The surface that this minibinder covered on its target, a MADS-box domain-containing protein, had two main parts. One was a β-strand rich in hydrophobic residues, with a backbone edge available for pairing. The other was a neighboring helix that mixed leucines and a phenylalanine with positively charged side chains. The 77-residue starting design laid its own strand along that edge, with its first two helices over one face of the paired strands and its third against the target helix.

Target sequence: MGRKKIQISRIMDQRNRQVTFTKRKFGLMKKAYELSVLCDCEIALIIFNSTNRLFQYASTDMDKRVMV

Starting binder: SEEFFKKALRIALEDLKKISKNEVTVFLFVKKKSGDSPYASVVFRKNIPEIKIKGDEDPLEDKKDLLDDIREFVLSN

Structure prediction before any mutation:
């Protein structure tokens, strides 16, 4: 009983980190877009993950990415 | 604008050459569309946040929630 619960909790922690990263990345891009409209500014969010994978955001185009 | 993004990307790529590998890095660039184009750039890393501000204003003052979210994003990875 206890060993199965501990093992499930560890797997959920790893899965929660992966889901959190993806969700927060999308949330950052959405918030940057909303602020660019609300505040009448240009925002560029450029994200490199731990494997140096480039994700890019411009204030007028949320769908664009540039791979490095 | 495309010009703004190209400039931001060039700055980010040059600064990335100075960074330790295997950590998440976020570059935030903000430019107001009015005035003399005040501009802020911030680099977020796990251990060393950097702030680079140009002009007479801080275009980041009204974006605290975004800055906090970016800090949490970097620290969680």
């Amino acid at each position: 009983m206890g060993r199965k619960k501990i093992q499930i909790s560890r797997i959920m922690d790893q899965r929660n980190r992966q889901v959190t990263f993806t969700k927060r990345k999308f949330g950052l891009m959405k918030k940057a877009y909303e602020l660019s409209v609300l505040c009448d500014c240009e925002i560029a969010l450029i994200i490199f993950n731990s494997t140096n994978r480039l994700f890019q955001y411009a204030s007028t185009d949320m769908d664009k990415r540039v791979m490095v | 604008s495309e010009e703004f993004f190209k400039k931001a990307l060039r700055i980010a790529l040059e600064d990335l050459k100075k960074i330790s590998k295997n950590e998440v890095t976020v570059f935030l660039f903000v430019k107001k569309k009015s005035g003399d184009s005040p501009y802020a750039s911030v680099v977020f890393r796990k251990n060393i946040p950097e702030i680079k501000i140009k002009g007479d204003e801080d275009p980041l003052e009204d974006k605290k929630d975004l800055l906090d979210d970016i800090r949490e994003f970097v620290l969680s990875n």

All structures and binding effects described here were computed, and none was measured in an experiment. Each candidate carried mutations in the binder and was compared with the baseline, the best design up to that point.

The first candidate was Val26→Ile + Leu28→Tyr + Val30→Ala, all on the binder's strand. Val26 had rested on target Ile47 and Val30 on target Cys41 and Ile43, while binder Leu28 only grazed the target strand. Binding was predicted to be much weaker. No reliable complex emerged, so crowding by tyrosine and a gap left by alanine were only possible explanations.

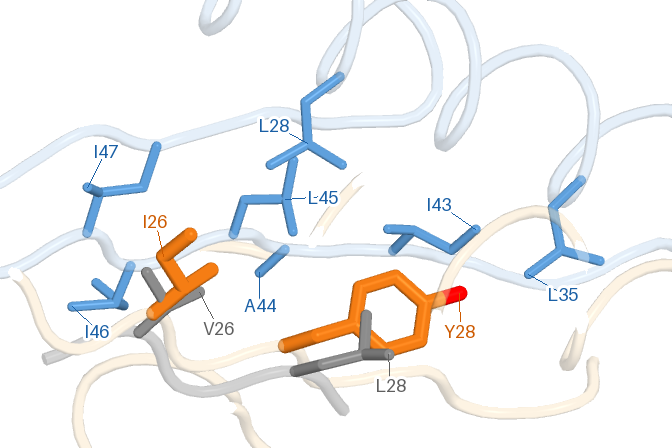
Val26→Ile and Leu28→Tyr near target Ile43, Leu45 and Ile47, with old side chains gray, new ones orange and target residues blue. In every panel, a dashed line is a polar contact in that particular model; some don't hold up in repeat predictions, and the text doesn't count them.

Thr25→Leu + Leu66→Ala changed a strand residue whose backbone paired with target Phe48 and a third-helix leucine lying against target Lys31, Ala32 and Leu35. The calculation disfavored the pair. The backbone bond survived, but Ala66 reached only Leu35, suggesting that it was too short to fill the space between the helices.

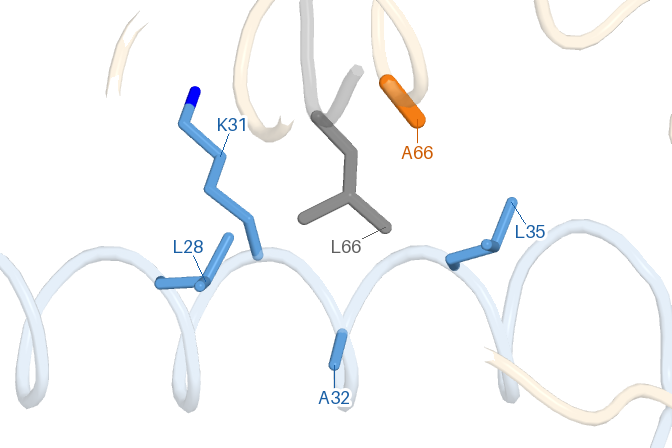
Leu66→Ala opposite target Lys31, Ala32 and Leu35.

Next came Phe5→Gly + Val26→Asn + Phe27→Asn. Phe5, in the first helix, had touched target Ile46 and Gln56, while the two strand residues lay along target Ile46 to Phe48. This candidate came out far behind in the prediction and could not be placed with confidence. Removing so much hydrophobic surface opposite a greasy strand was the likely cause.

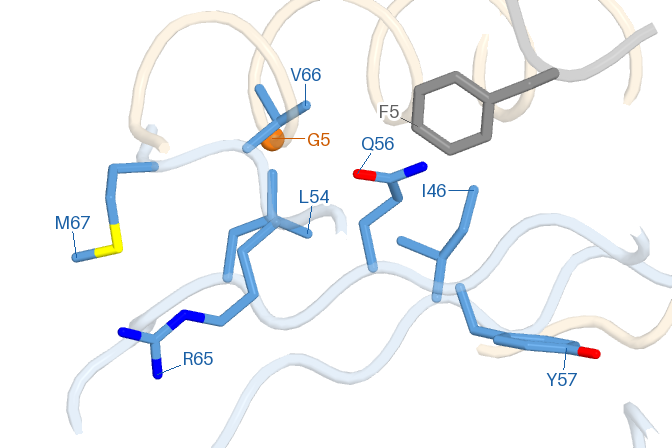
Phe5→Gly, drawn on the baseline's pose near target Ile46, Leu54 and Gln56.

Asn22→Leu + Phe29→Tyr + Phe73→Glu altered a loop residue brushing target Ser50, a strand ring on target Ala44 and Ile46, and a third-helix ring nestled among target Phe21, Arg24, Lys25, Leu28 and Ile47. The predicted effect was strongly negative, with no dependable structure to inspect. Putting a charge into Phe73's largely hydrophobic pocket was plausibly costly, though it was not tested alone.

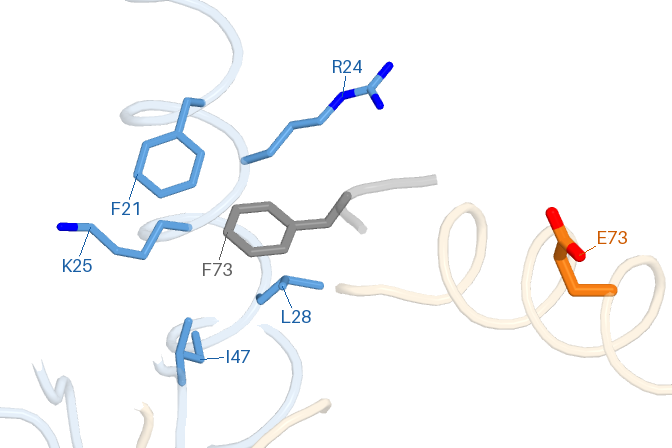
Phe73→Glu, overlaid on the baseline's pose among target Phe21, Arg24, Lys25, Leu28 and Ile47.

Phe29→Tyr + Val30→Thr + Asp65→Leu put hydroxyl groups on two side chains facing the target strand and replaced an aspartate that skimmed target Lys31. It was predicted to bind more weakly. Tyr29 kept the old ring's contacts, but Thr30 lost target Cys41, and binder Leu66 slipped off target Lys31 and Leu35. The added polarity may have suited this nonpolar patch poorly.

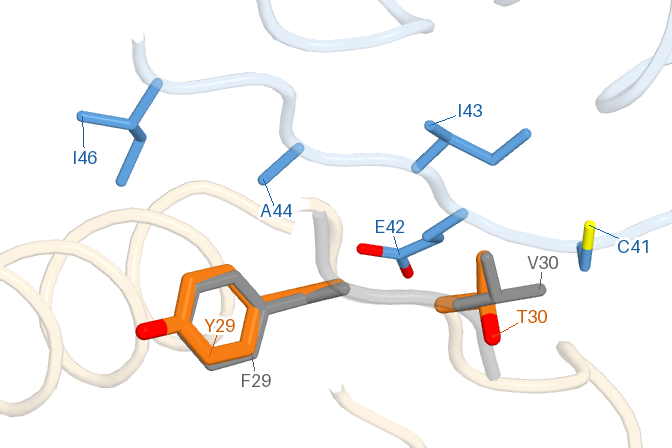
Phe29→Tyr and Val30→Thr beside target Cys41, Ile43, Ala44 and Ile46.

Val26→Leu + Ile70→Trp enlarged the valine on target Ile47 and a third-helix isoleucine on target Leu28 and Leu45. The prediction put it behind the baseline. Leu26 still met Ile47, whereas Trp70 traded Leu45 for target Lys31 and Ala32. Contacts with the target strand vanished elsewhere too, as though the large ring had nudged the binder aside.

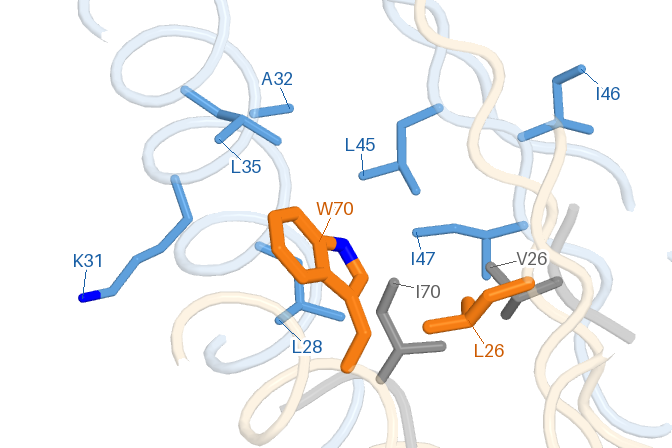
Ile70→Trp and Val26→Leu with target Leu28, Lys31, Ala32, Leu45 and Ile47.

In Glu2→Leu + Ala12→Ser + Lys31→Arg, the glutamate had lacked a steady partner, the alanine had touched target Ile46, and the binder's strand lysine had paired through its backbone with target Glu42. This candidate was predicted to bind more tightly and became the baseline. Arg31 kept the backbone bond, and neither Leu2 nor Ser12 held a steady contact. Binder Phe5 gained target Glu42 and Ala44 and binder Lys17 gained target Phe48, while binder Ser1 and Phe4 let go of Glu42. The helices may have settled better, but no single mutation could be credited.

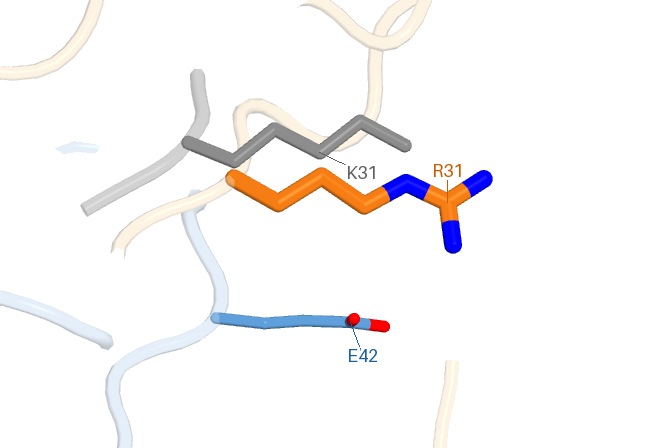
Binder Lys31→Arg next to target Glu42.

On that background, Arg31→Asp + Asp65→Asn + Ile70→Phe changed the backbone partner of target Glu42, the aspartate near target Lys31 and the isoleucine on target Leu28. The predicted effect was negative. Phe70 actually reached further, to target Lys31, Leu35 and Leu45, but Asp31 placed an acid beside Glu42, and binder Lys46 approached target Arg10. Repulsion between like charges, or bulk at position 70, may have outweighed the extra packing.

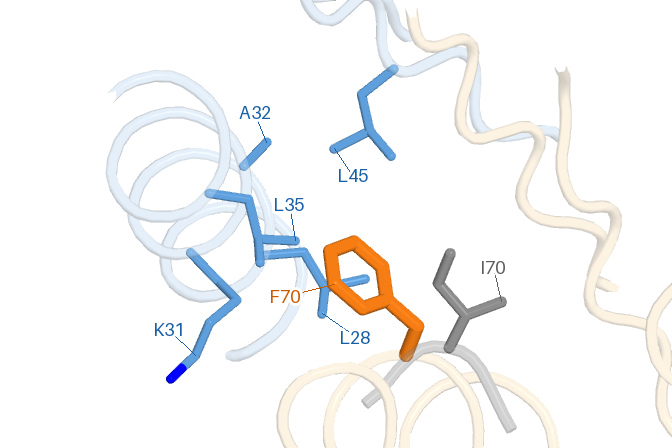
Ile70→Phe among target Leu28, Lys31, Leu35 and Leu45.

Leu2→Val + Phe29→Gly + Arg31→Phe involved a loop residue with no stable contact, the ring covering target Ala44 and Ile46, and the arginine opposite target Glu42. It was disfavored by the calculation. Phe31 gained packing against target Glu42, Ala44 and Arg65, but Gly29 retained only its backbone bond. Glycine probably left a hole and made the strand floppier.

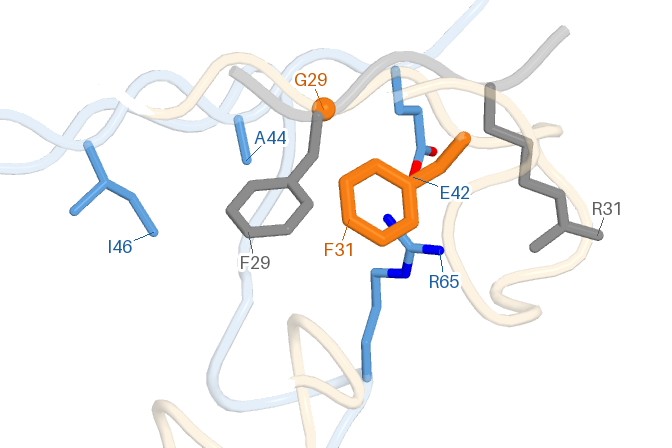
Arg31→Phe and Phe29→Gly facing target Glu42, Ala44, Ile46 and Arg65.

Phe27→Ile + Lys32→Glu replaced a strand ring on target Ile46 and Phe48 and a loop lysine just within reach of target Cys41. Predicted binding was essentially unchanged, and the baseline stayed. Ile27 kept its backbone bond but lost the ring's packing. Binder Phe5 and Thr25 picked up Ile46 and Phe48 respectively, perhaps compensating.

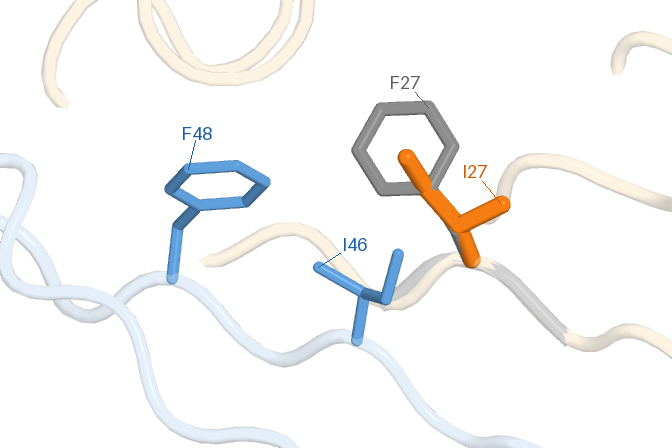
Phe27→Ile over target Ile46 and Phe48.

Lys33→His + Ser76→Met followed. The loop lysine had lain along target Asp40, Cys41 and Glu42, forming a salt bridge with Asp40, and the serine at the end of the third helix had hydrogen-bonded to target Arg24. The pair came out ahead in the prediction, and both mutations were carried forward. His33 gave up the salt bridge, while Met76 settled against target Ile8, Ile11 and Arg24 and made a backbone bond with Ile11. Binder Leu75 also engaged target Ile8 and Arg10, and binder Glu72 formed a salt bridge with Arg24. Recruiting the target's N-terminal loop seemed the likeliest benefit.

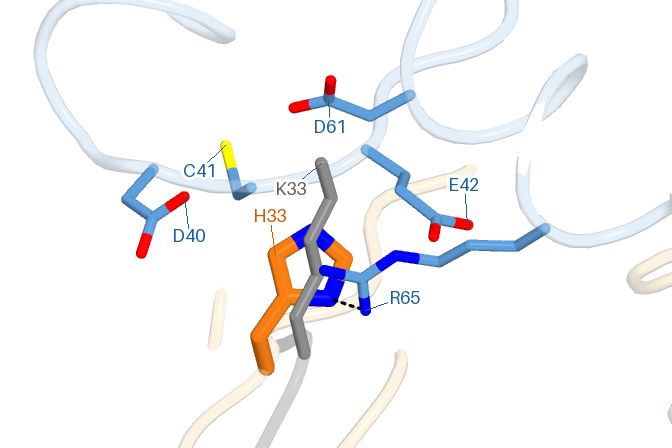
Lys33→His beside target Asp40, Cys41 and Glu42.

Glu3→Tyr + Lys17→Tyr + His33→Lys changed a glutamate without a regular partner, a second-helix lysine on target Phe48 and Asn52, and the new histidine on target Asp40 and Cys41. The calculation rated it about level, so it was not adopted. Tyr17 touched target Phe48 and Leu54, and Lys33 restored the salt bridge. Histidine therefore looked dispensable, unless the tyrosines had masked its loss.

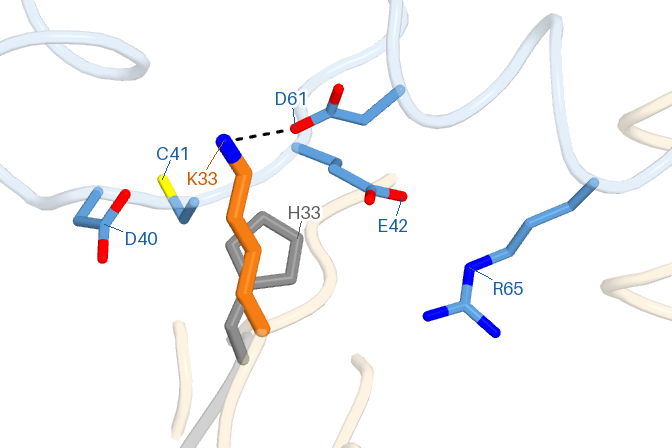
His33→Lys near target Asp40, Cys41 and Glu42.

Lys17→Val + Thr25→Ile + Leu66→Ile swapped two neighbors of target Phe48 and the leucine on target Lys31 and Leu35. Weaker binding was predicted. Ile25 added packing on Phe48, but Val17 scarcely reached it, and Ile66 exchanged Leu35 for target Ala32. Valine and isoleucine branch close to the backbone, which may have fitted the two helical positions poorly.

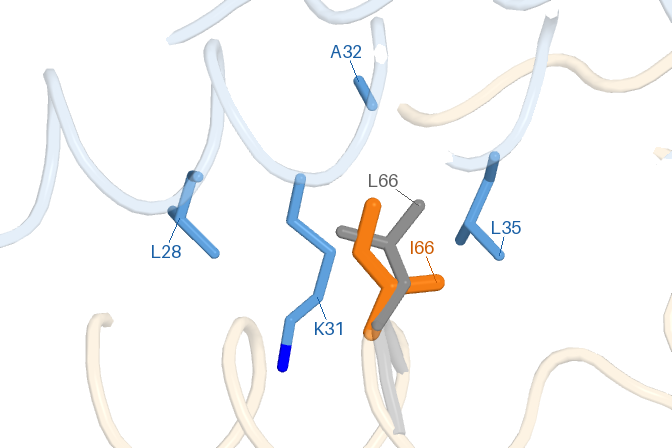
Leu66→Ile against target Lys31, Ala32 and Leu35.

Leu2→Asn + Leu75→Gln + Met76→Tyr altered both ends of the binder. Leu2 by then touched target Ile46, and the other two held the target loop from Ile8 to Ile11. The candidate fell behind in the prediction. Asn2 and Gln75 had no lasting contacts and Tyr76 only brushed target Arg24, pointing to release of the loop as a probable cost.

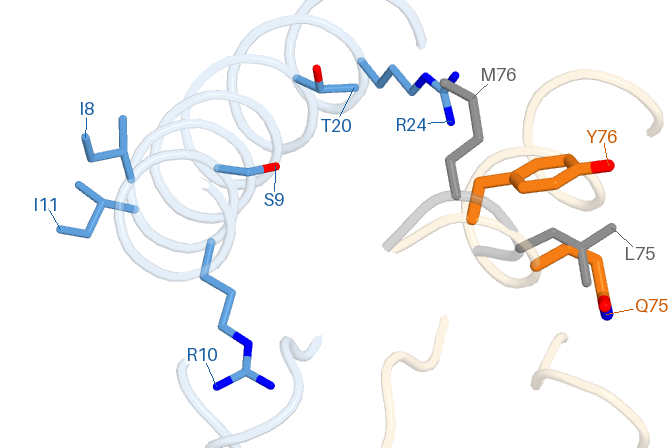
Met76→Tyr and Leu75→Gln with target Ile8, Arg10, Ile11 and Arg24.

Thr25→Ile + Arg31→Tyr + Phe73→Leu changed the backbone partner of target Phe48, an arginine now salt-bridged to target Glu42, and the ring seated against the target helix. The predicted effect was negative. Strand pairing held, but the salt bridge disappeared and Leu73 missed target Arg24 and Lys25. Either loss could have contributed.

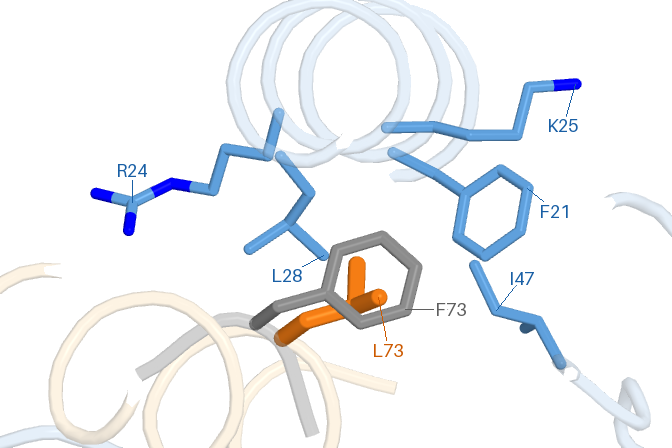
Phe73→Leu amid target Phe21, Arg24, Lys25, Leu28 and Ile47.

Asn22→Gln + Asp69→Ser + Glu72→Gln lengthened a loop residue hydrogen-bonded to target Asn52 and neutralized the acids paired with target Lys31 and Arg24. The calculation disfavored it. Gln22 kept its bond and Ser69 hydrogen-bonded to target Lys31, but both salt bridges were gone and binder Leu75 left the target loop. Neutral side chains appeared to be poor substitutes beside this basic helix.

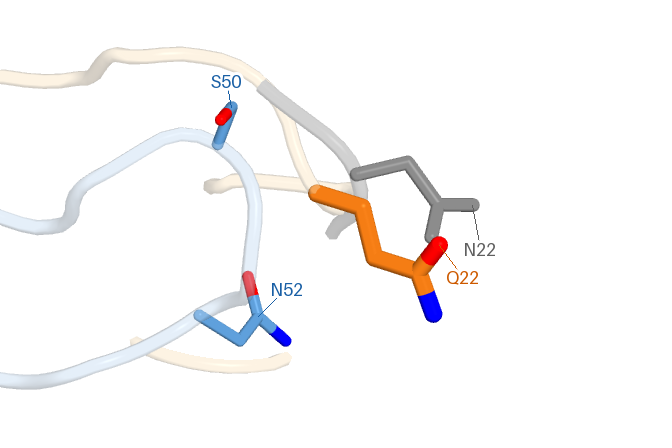
Asn22→Gln near target Ser50 and Asn52.

His33→Arg + Leu75→Tyr replaced the histidine on target Asp40 and Cys41 and the leucine holding target Ile8 and Arg10. It was predicted to bind more weakly. Arg33 formed salt bridges with target Asp40 and Glu42, yet Tyr75 found no steady partner and binder Met76 lost target Ile11. The new charge pairs apparently could not repay a looser hold on the loop.

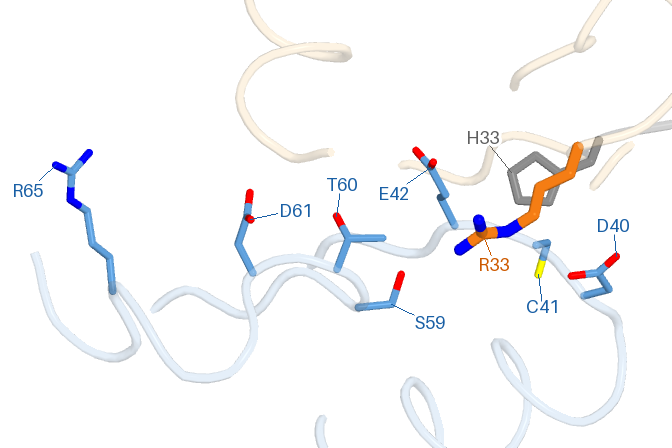
His33→Arg alongside target Asp40, Cys41 and Glu42.

Phe27→His + His33→Asn + Leu75→Trp revisited those two positions along with the ring on target Ile46 and Phe48. It came out behind in the prediction. Asn33 hydrogen-bonded to target Asp40, but His27 lost its packing on Ile46 and Trp75 merely grazed the target loop. As with tyrosine, a large ring seemed a poor match for the leucine's site.

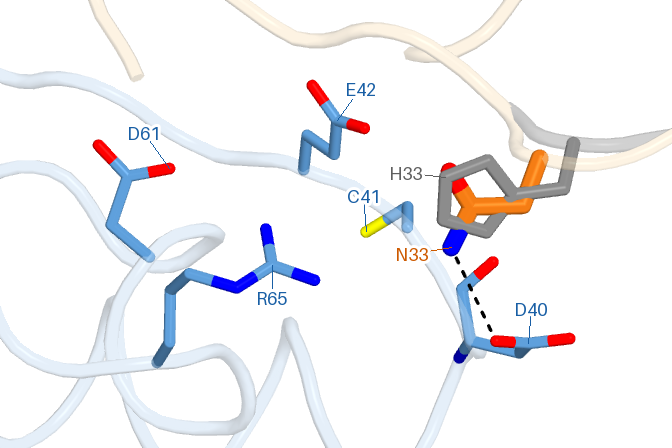
His33→Asn next to target Asp40, Cys41 and Glu42.

The best design overall carried Glu2→Leu + Ala12→Ser + Lys31→Arg + Lys33→His + Ser76→Met. It came out far ahead of the start in the prediction, with a confidently modelled interface.

Final binder: SLEFFKKALRISLEDLKKISKNEVTVFLFVRKHSGDSPYASVVFRKNIPEIKIKGDEDPLEDKKDLLDDIREFVLMN

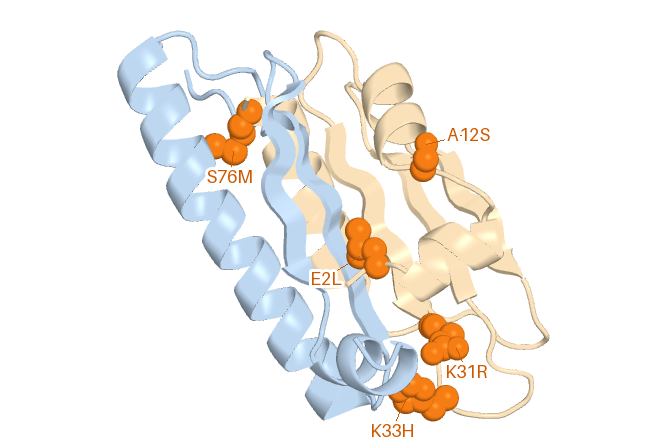
The final complex, with the target pale blue, the binder pale orange and side chains that differ from the start as orange spheres.

Against this target, the predictions favored a binder strand paired through positions 25, 27, 29 and 31 with target Phe48, Ile46, Ala44 and Glu42. Its central side chains did best when hydrophobic, as with Val26, Phe29 and Val30, while position 27 tolerated isoleucine as well as phenylalanine. Binder Arg31 complemented the acid at the strand's end. Facing the target helix, the favored binder residues were Leu66, a moderately sized Ile70 and the full ring of Phe73, flanked by Asp69 and Glu72 to meet target Lys31 and Arg24. Flexible, nonaromatic Leu75 and Met76 extended the binder's hydrophobic surface onto target Ile8 and Ile11.

The calculations disfavored candidates that put glycine or polar residues in the strand's hydrophobic center, aromatic rings at binder positions 70, 75 or 76, or neutral residues in place of those two acids. Because mutations came in groups, these preferences remained inferences. Together they favored keeping the hydrophobic fit intact over adding polar contacts at the rim.